Binder design review: LapB repeat-containing protein

The target is a bacterial LapB repeat-containing protein.

Target sequence: AISYPKNSTVDSQQFYTDVNAATDDGSPITSDFDTVVDFSTAGNYTVTLNSVNSDGVEANPVTVTVTVE

Starting minibinder: SEAERRAFARRVRRMMAAIEGSPAVTTPRDKREALTPLWDLLYEAARRNPGLRLVVLTLMEELEELARRLKARVRAIEEARAQQ

Predicted starting complex, target first:
């Protein structure tokens, strides 16, 4: 879980850094962070992270709770 | 099949283009409501059809980029409204 102040200007790359999200082989990560998180409204948002492992197969999705307050 | 992958990608990209061109997306809720069905579509496609997994991952990167652009657009709209 991670928290940000209301009206923060966090982009997805900063979010990945903040939660220490990385793949074992350096493959890119995607998520619905920019779709679901509304920094103007306090609340809890569930973000799903996606990645591909070294075999070209999608890794199990991981969820992170993002709190805006 | 290759034809199936191309048809799926074309369909999703057409939907993304329609959303990006829509004047109706002006709030964070509008953005979320417009894009969430596309995320759901991509998750379901990858789950149901392993042959689509690689193209789905490419489309997820494109959808994330679209979400970023819409986030910036919505922020600008909300800032303009707050100054009225």
């Amino acid at each position: 879980a991670i928290s940000y102040p209301k009206n923060s200007t966090v982009d997805s790359q900063q979010f990945y850094t903040d939660v220490n999200a990385a793949t074992d082989d350096g493959s890119p990560i995607t998520s619905d962070f920019d779709t679901v998180v509304d920094f103007s409204t306090a609340g809890n948002y569930t973000v799903t992270l996606n990645s591909v492992n070294s075999d070209g197969v999608e890794a199990n999705p991981v969820t992170v709770t993002v709190t805006v307050e | 099949s290759e034809a199936e992958r191309r048809a799926f990608a074309r369909r999703v990209r057409r939907m993304m283009a329609a959303i990006e061109g829509s004047p109706a997306v002006t709030t964070p809720r509008d953005k979320r409501e417009a894009l969430t069905p596309l995320w759901d579509l991509l998750y379901e496609a990858a789950r149901r059809n392993p042959g689509l997994r690689l193209v789905v991952l490419t489309l997820m990167e494109e959808l994330e980029e679209l979400a970023r652009r819409l986030k910036a657009r919505v922020r600008a709209i909300e800032e303009a409204r707050a100054q009225q």

All structures and binding effects described here are computed predictions, and none is measured.

Step 1. M60->R and R68->Y, both in the binder's third helix, give a predicted gain over the starting design. M60 touches only target N50, whereas arginine keeps that contact, reaches target T30 and forms a salt bridge with target E58. Position 68 only grazes the target with either side chain, so the new charge pair is the likelier cause, although it is not tested alone. Both replacements carry forward into the reference, the best design so far.

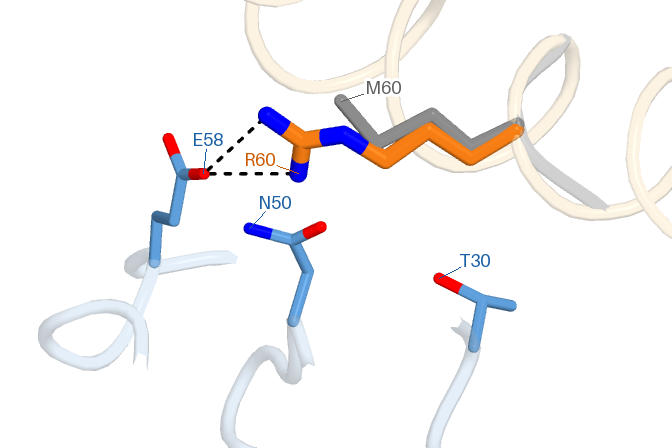
M60->R beside target T30, N50 and E58, with the old side chain gray, the new one orange and target residues blue. Here and below, any dashes link polar atoms that lie close in one sampled model; the description keeps to bonds found in a majority of the models.

Step 2. With R60->L, E61->R, E64->N and Y68->R in helix 3, the design is less likely to bind, by the model. Leucine trades the contacts of R60 for target V57, and R61 leaves target T30. The shorter N64 still hydrogen-bonds to the backbone of target S31 but loses Y16 and T30. The pose shifts, and binder K71 loses its bond to the backbone of target V10. New contacts, including a salt bridge from R68 to target D34, apparently do not compensate. The reference stays.

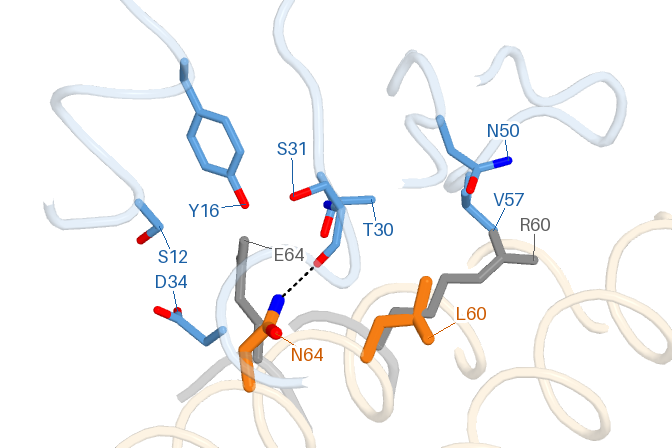
E64->N and R60->L with target Y16, T30, S31, N50 and V57.

Step 3. P28->Q in helix 2 and R60->Y in helix 3 are predicted to be damaging, and neither is kept. Glutamine lies against target D38 as proline does. Tyrosine preserves the packing on target T30 and N50 but has no charge to pair with E58, which suggests that bulk alone does not satisfy position 60.

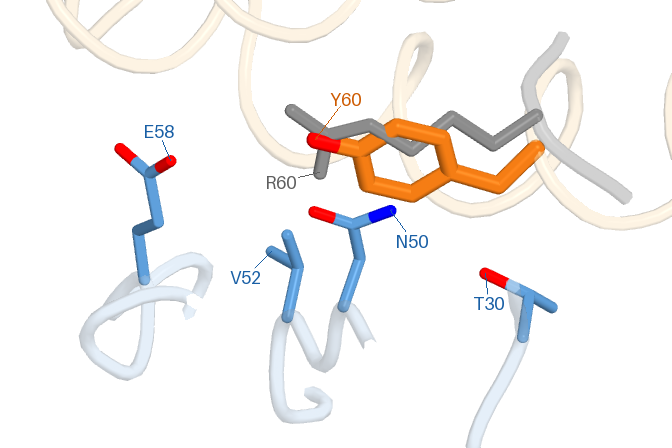
R60->Y with target T30, N50, V52 and E58.

Step 4. E33->R and L35->E, both in helix 2, bring a large predicted loss and are dropped. In the reference, E33 has no stable target contact and L35 rests on target T35. The variant cannot be placed reliably, so its contacts are unknown. One possibility is that glutamate at 35 is repelled by an acidic stretch that includes target D32 and D34.

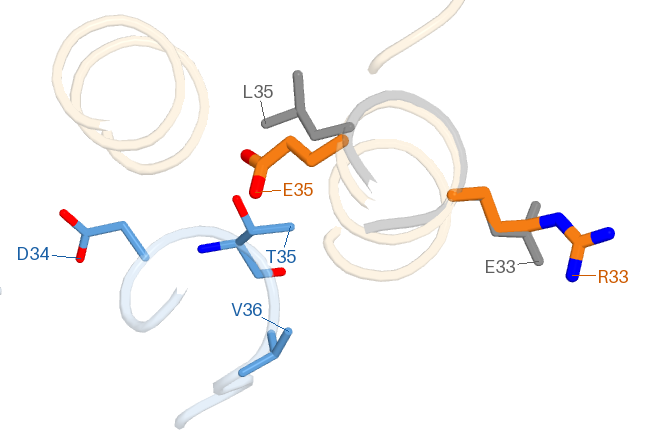
E33->R and L35->E laid onto the reference pose, near target D34, T35 and V36.

Step 5. K31->H in helix 2 and R60->W in helix 3 make the design much less likely to bind, by the model. No dependable pose emerges. In the reference, K31 hydrogen-bonds to the backbone of target D34 and lies along T35. Histidine may be too short to do the same, and tryptophan cannot form the salt bridge to target E58. The reference is unchanged.

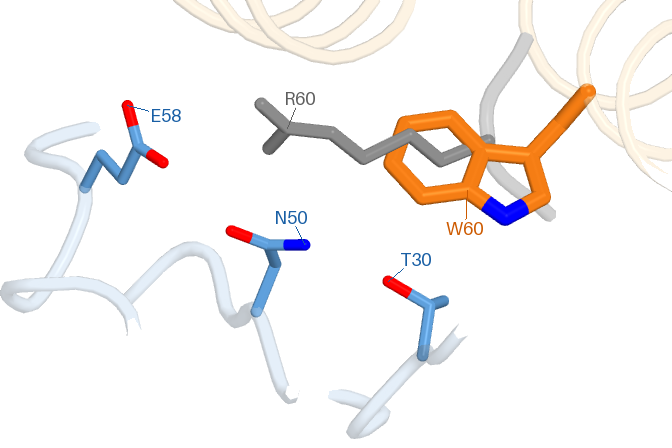
R60->W with target T30, N50 and E58.

Step 6. A46->R in helix 2, together with E61->Y, E64->Y and Y68->H in helix 3, is predicted to be severely damaging. A46 and Y68 are peripheral in the reference, but both glutamates touch target T30, and E64 hydrogen-bonds to target Y16 and the S31 backbone. Two aromatic rings may crowd this polar site, though the variant's pose is too uncertain to tell. None of the replacements is retained.

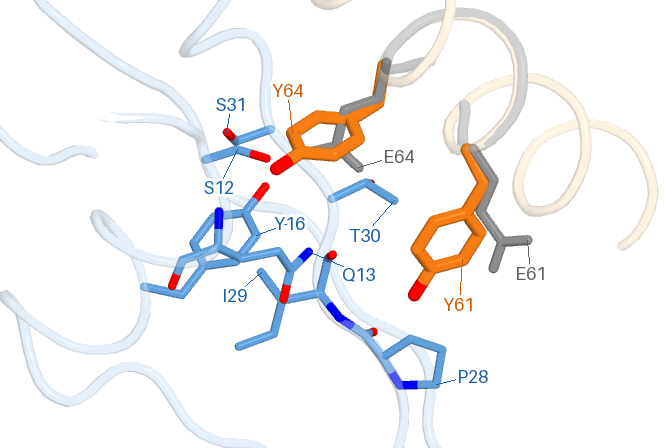
E64->Y and E61->Y superimposed on the reference pose, with target Y16, P28, T30 and S31.

Step 7. R32->K and L35->Q in helix 2 produce a large predicted loss and are set aside. R32 packs against target V36, while lysine only brushes it. Glutamine still meets target T35, and binder K31 exchanges its packing on that threonine for a bond to its backbone. These changes look modest for such a loss. Taken with step 4, they hint that position 35 needs a nonpolar side chain, but the looser contact at 32 may matter too.

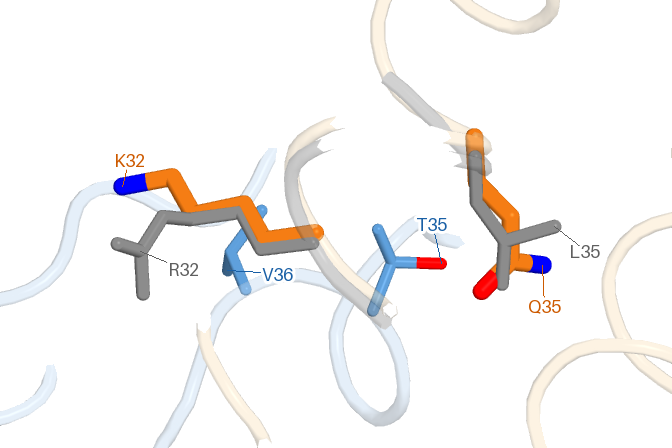
R32->K and L35->Q beside target T35 and V36.

Step 8. After R60->P and Y68->F in helix 3, the design is far less likely to bind, by the model. The variant has no reliable placement on the target. Proline removes the side chain that engages target T30, N50 and E58, and it may distort the helix because it lacks a backbone NH. That seems a likelier cause than the conservative change at 68. The reference stands.

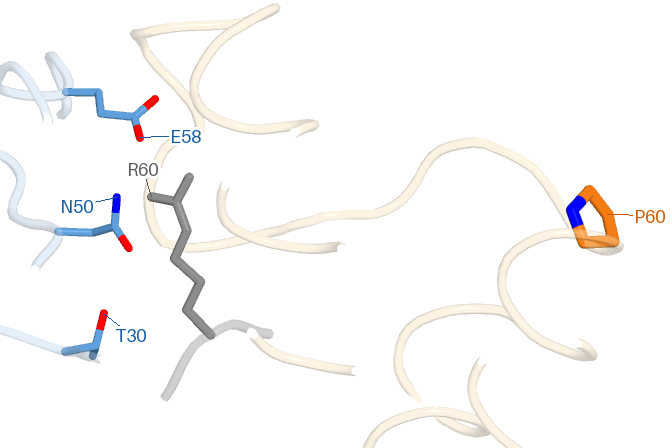
R60->P laid onto the reference pose, with target T30, N50 and E58.

Step 9. Y43->R in helix 2 and L57->Q in helix 3 are predicted to be advantageous. L57 touches only target V52. Glutamine retains that contact, adds target S51, and hydrogen-bonds to target T30 and the N50 backbone. Its amide probably helps by satisfying polar loop groups that leucine cannot, especially as neither residue at 43 makes a lasting contact here. Both replacements enter the reference.

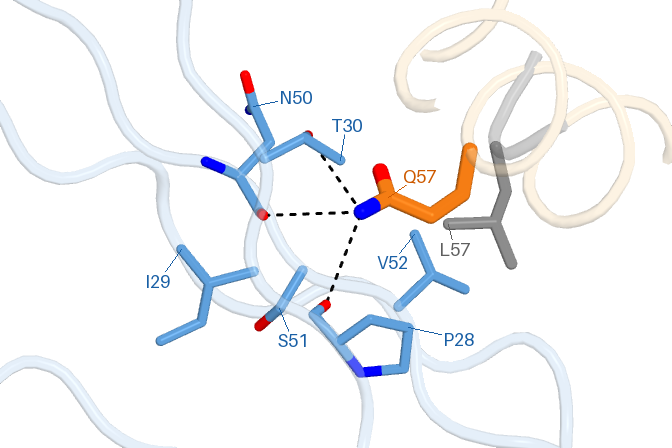
L57->Q among target P28, T30, N50, S51 and V52.

Step 10. R53->Y and Q57->D, both in helix 3, lead to a large predicted loss. Tyrosine lies against target V57 and E58 but gives up the salt bridge between R53 and that glutamate. Aspartate keeps only the contact with target V52, and the hydrogen bonds of Q57 disappear, plausibly because it is shorter and has no side-chain donor for a backbone carbonyl. Neither replacement is adopted.

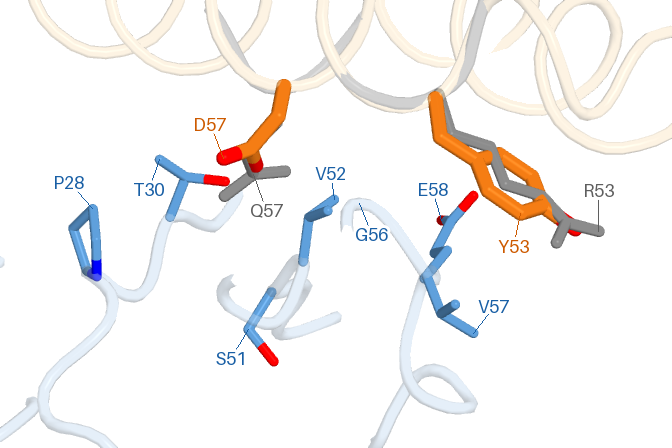
Q57->D and R53->Y with target T30, S51, V52, V57 and E58.

Step 11. E2->L in helix 1, with R53->G, E61->Q and Y68->R in helix 3, makes the design more likely to bind, by the model. Q61 adds target P28 to the existing contact with T30, and a neutral amide may suit this acidic target better than glutamate. Glycine forfeits the salt bridge from R53 to target E58 and only skims V52 and G56, so that bridge appears dispensable. L2 makes no stable contact, and R68 exchanges packing on target D11 for glancing contacts with S12 and D34. No single replacement can be credited, and all four join the reference.

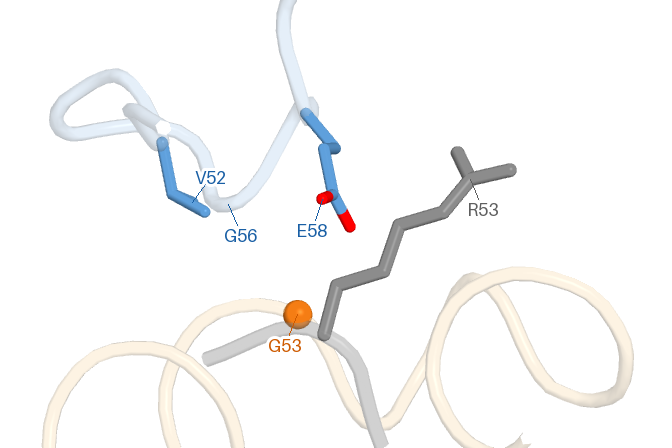
R53->G beside target V52, G56 and E58.

Step 12. R32->D in helix 2 and Q61->S in helix 3 are predicted to be highly damaging, so the reference stays. The variant finds no trustworthy pose. Both replacements shorten side chains that pack in the reference, R32 against target V36 and Q61 against target P28 and T30. Aspartate may also bring an unfavorable charge near target D34.

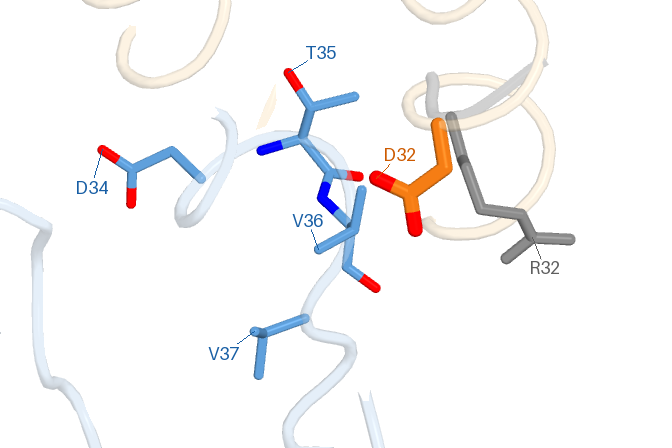
R32->D superimposed on the reference pose, near target D34, T35, V36 and V37.

Step 13. The helix 3 pair G53->R and L54->R gives a predicted loss and is not kept. R53 regains its salt bridge with target E58. R54 bonds to the backbone of target S54 and still touches G56, but lacks leucine's contact with V52. Binder E64 also loses its packing on target T30. The added polar contacts seem to be worth less than the packing given up.

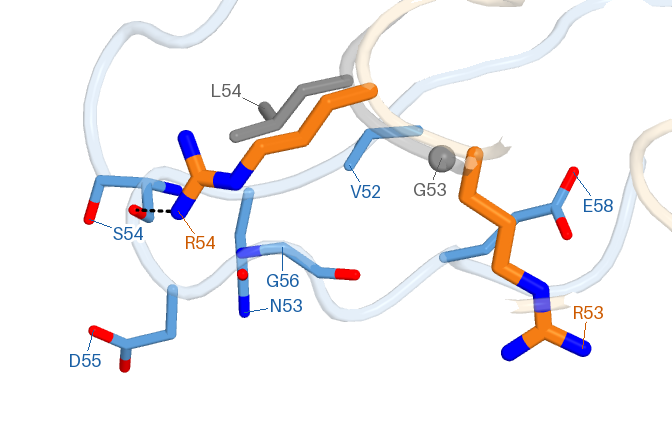
L54->R and G53->R with target V52, S54, G56 and E58.

Step 14. With W39->Q in helix 2 and R60->K in helix 3, the design is much less likely to bind, by the model. Glutamine preserves the hydrogen bond and packing at target T35 but does not cover S31 and D32 as the broad indole does. Lysine keeps target T30 and the E58 salt bridge but loses N50. Nearby, binder Q57 loses its bonds to target T30 and N50, and binder L54 leaves target V52, although binder K71 gains target F39. Preserving charge and hydrogen bonding at 60 and 39 thus seems insufficient without the shape. Both replacements are dropped.

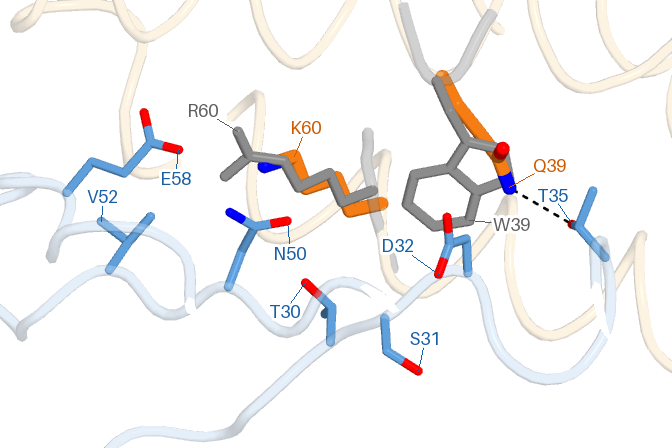
W39->Q and R60->K with target T30, S31, D32, T35, N50 and E58.

Step 15. R32->P in helix 2, combined with Q57->S, E64->P and A67->L in helix 3, causes a large predicted loss. The variant's pose is unresolved, and several causes are plausible. Prolines could disrupt both contacting helices, and P64 cannot make glutamate's bonds to target S12, Y16 and S31. Serine probably falls short of target P28, T30 and N50, and leucine may not fit where A67 sits against target D34 and T35. The reference is retained.

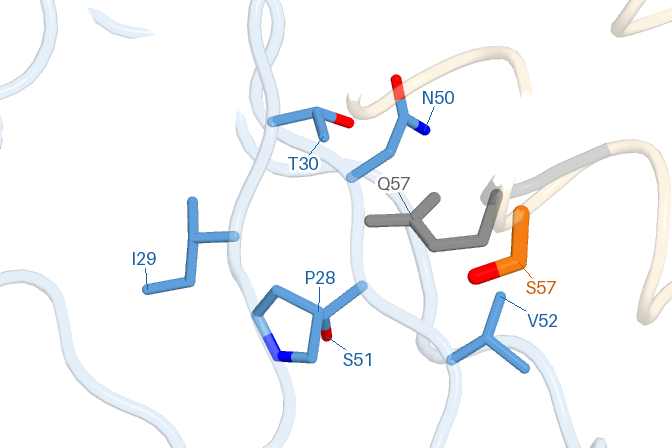
Q57->S laid onto the reference pose, with target P28, T30, N50, S51 and V52.

Step 16. Q57->A and R68->K in helix 3 are predicted to be damaging and are not carried forward. Alanine still touches target V52 but cannot hydrogen-bond to T30 or the backbones of P28 and N50. Binder L54 and Q61 lose their packing on target V52 and P28, respectively. K68 settles against target D34, but binder E64 also comes close to that like charge. As in steps 9 and 10, the result is consistent with a valuable amide at 57.

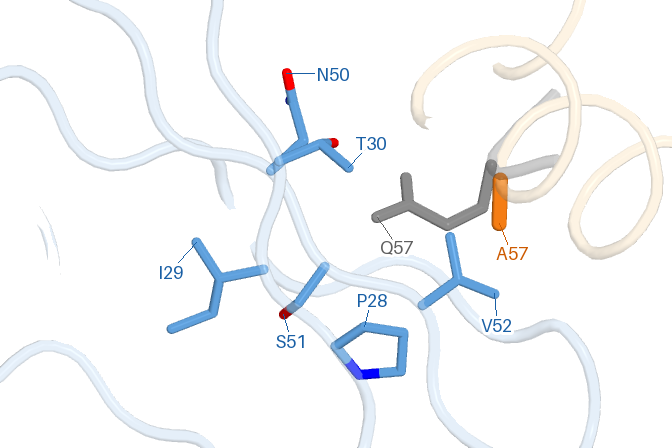
Q57->A among target P28, T30, N50, S51 and V52.

Step 17. V25->I in a binder loop and K71->R in helix 3 are predicted to be tolerated, with essentially no change. Position 25 has no consistent target contact either way. Arginine keeps lysine's bond to the backbone of target V10 and its salt bridge with D34, while its packing moves from D34 to D11. Binder E64 adds packing on target S12 and Y16. Either basic residue appears to serve, and the reference stays as it is.

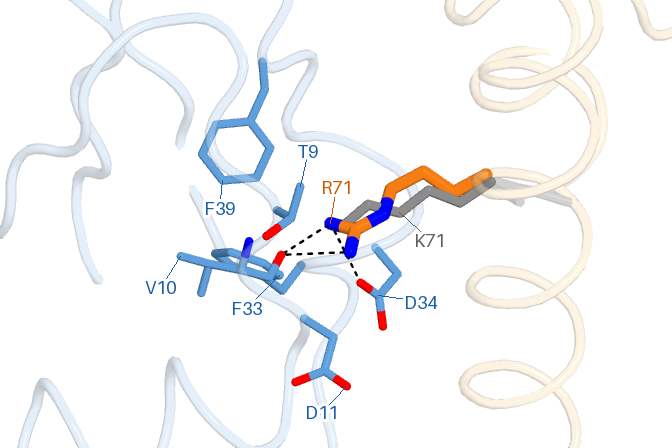
K71->R with target V10, D11 and D34.

The best design overall is the reference from step 11, a large predicted gain over the start. It carries E2->L, Y43->R, R53->G, L57->Q, M60->R and E61->Q, with position 68 back at its original arginine.

Final sequence: SLAERRAFARRVRRMMAAIEGSPAVTTPRDKREALTPLWDLLREAARRNPGLGLVVQTLRQELEELARRLKARVRAIEEARAQQ

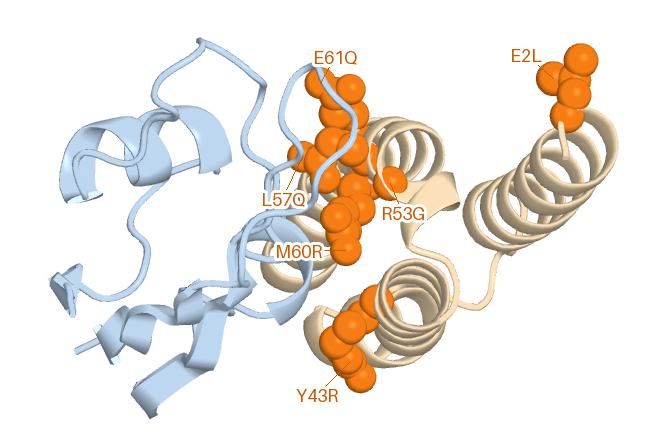
The final complex, with the target pale blue, the binder pale orange and side chains that differ from the start as orange spheres.

The predictions favor a binder that meets this target with helices 2 and 3, though every preference is inferred from replacements made in groups. On helix 3, they favor long polar side chains: glutamine at 57 to bond with target T30 and the P28 and N50 backbones, arginine at 60 to cover target T30 and N50 while pairing with E58, and glutamate at 64 for target S12, Y16 and S31. In support are leucine at 54 against target V52, glutamine at 61 against target P28, a small residue at 67, and lysine or arginine at 71 for target V10 and D34.

On helix 2, they favor keeping the broad ring of W39 over target S31, D32 and T35, nonpolar L35 on target T35, and the long basic K31 and R32 along target D34 to V36. They disfavor acidic residues at binder positions 32, 35 and 57, shorter side chains at the hydrogen-bonding positions, aromatic rings at 60, 61 and 64, and new prolines within the contacting helices. An extra salt bridge is not expected to help when it comes at the cost of existing packing and hydrogen bonds.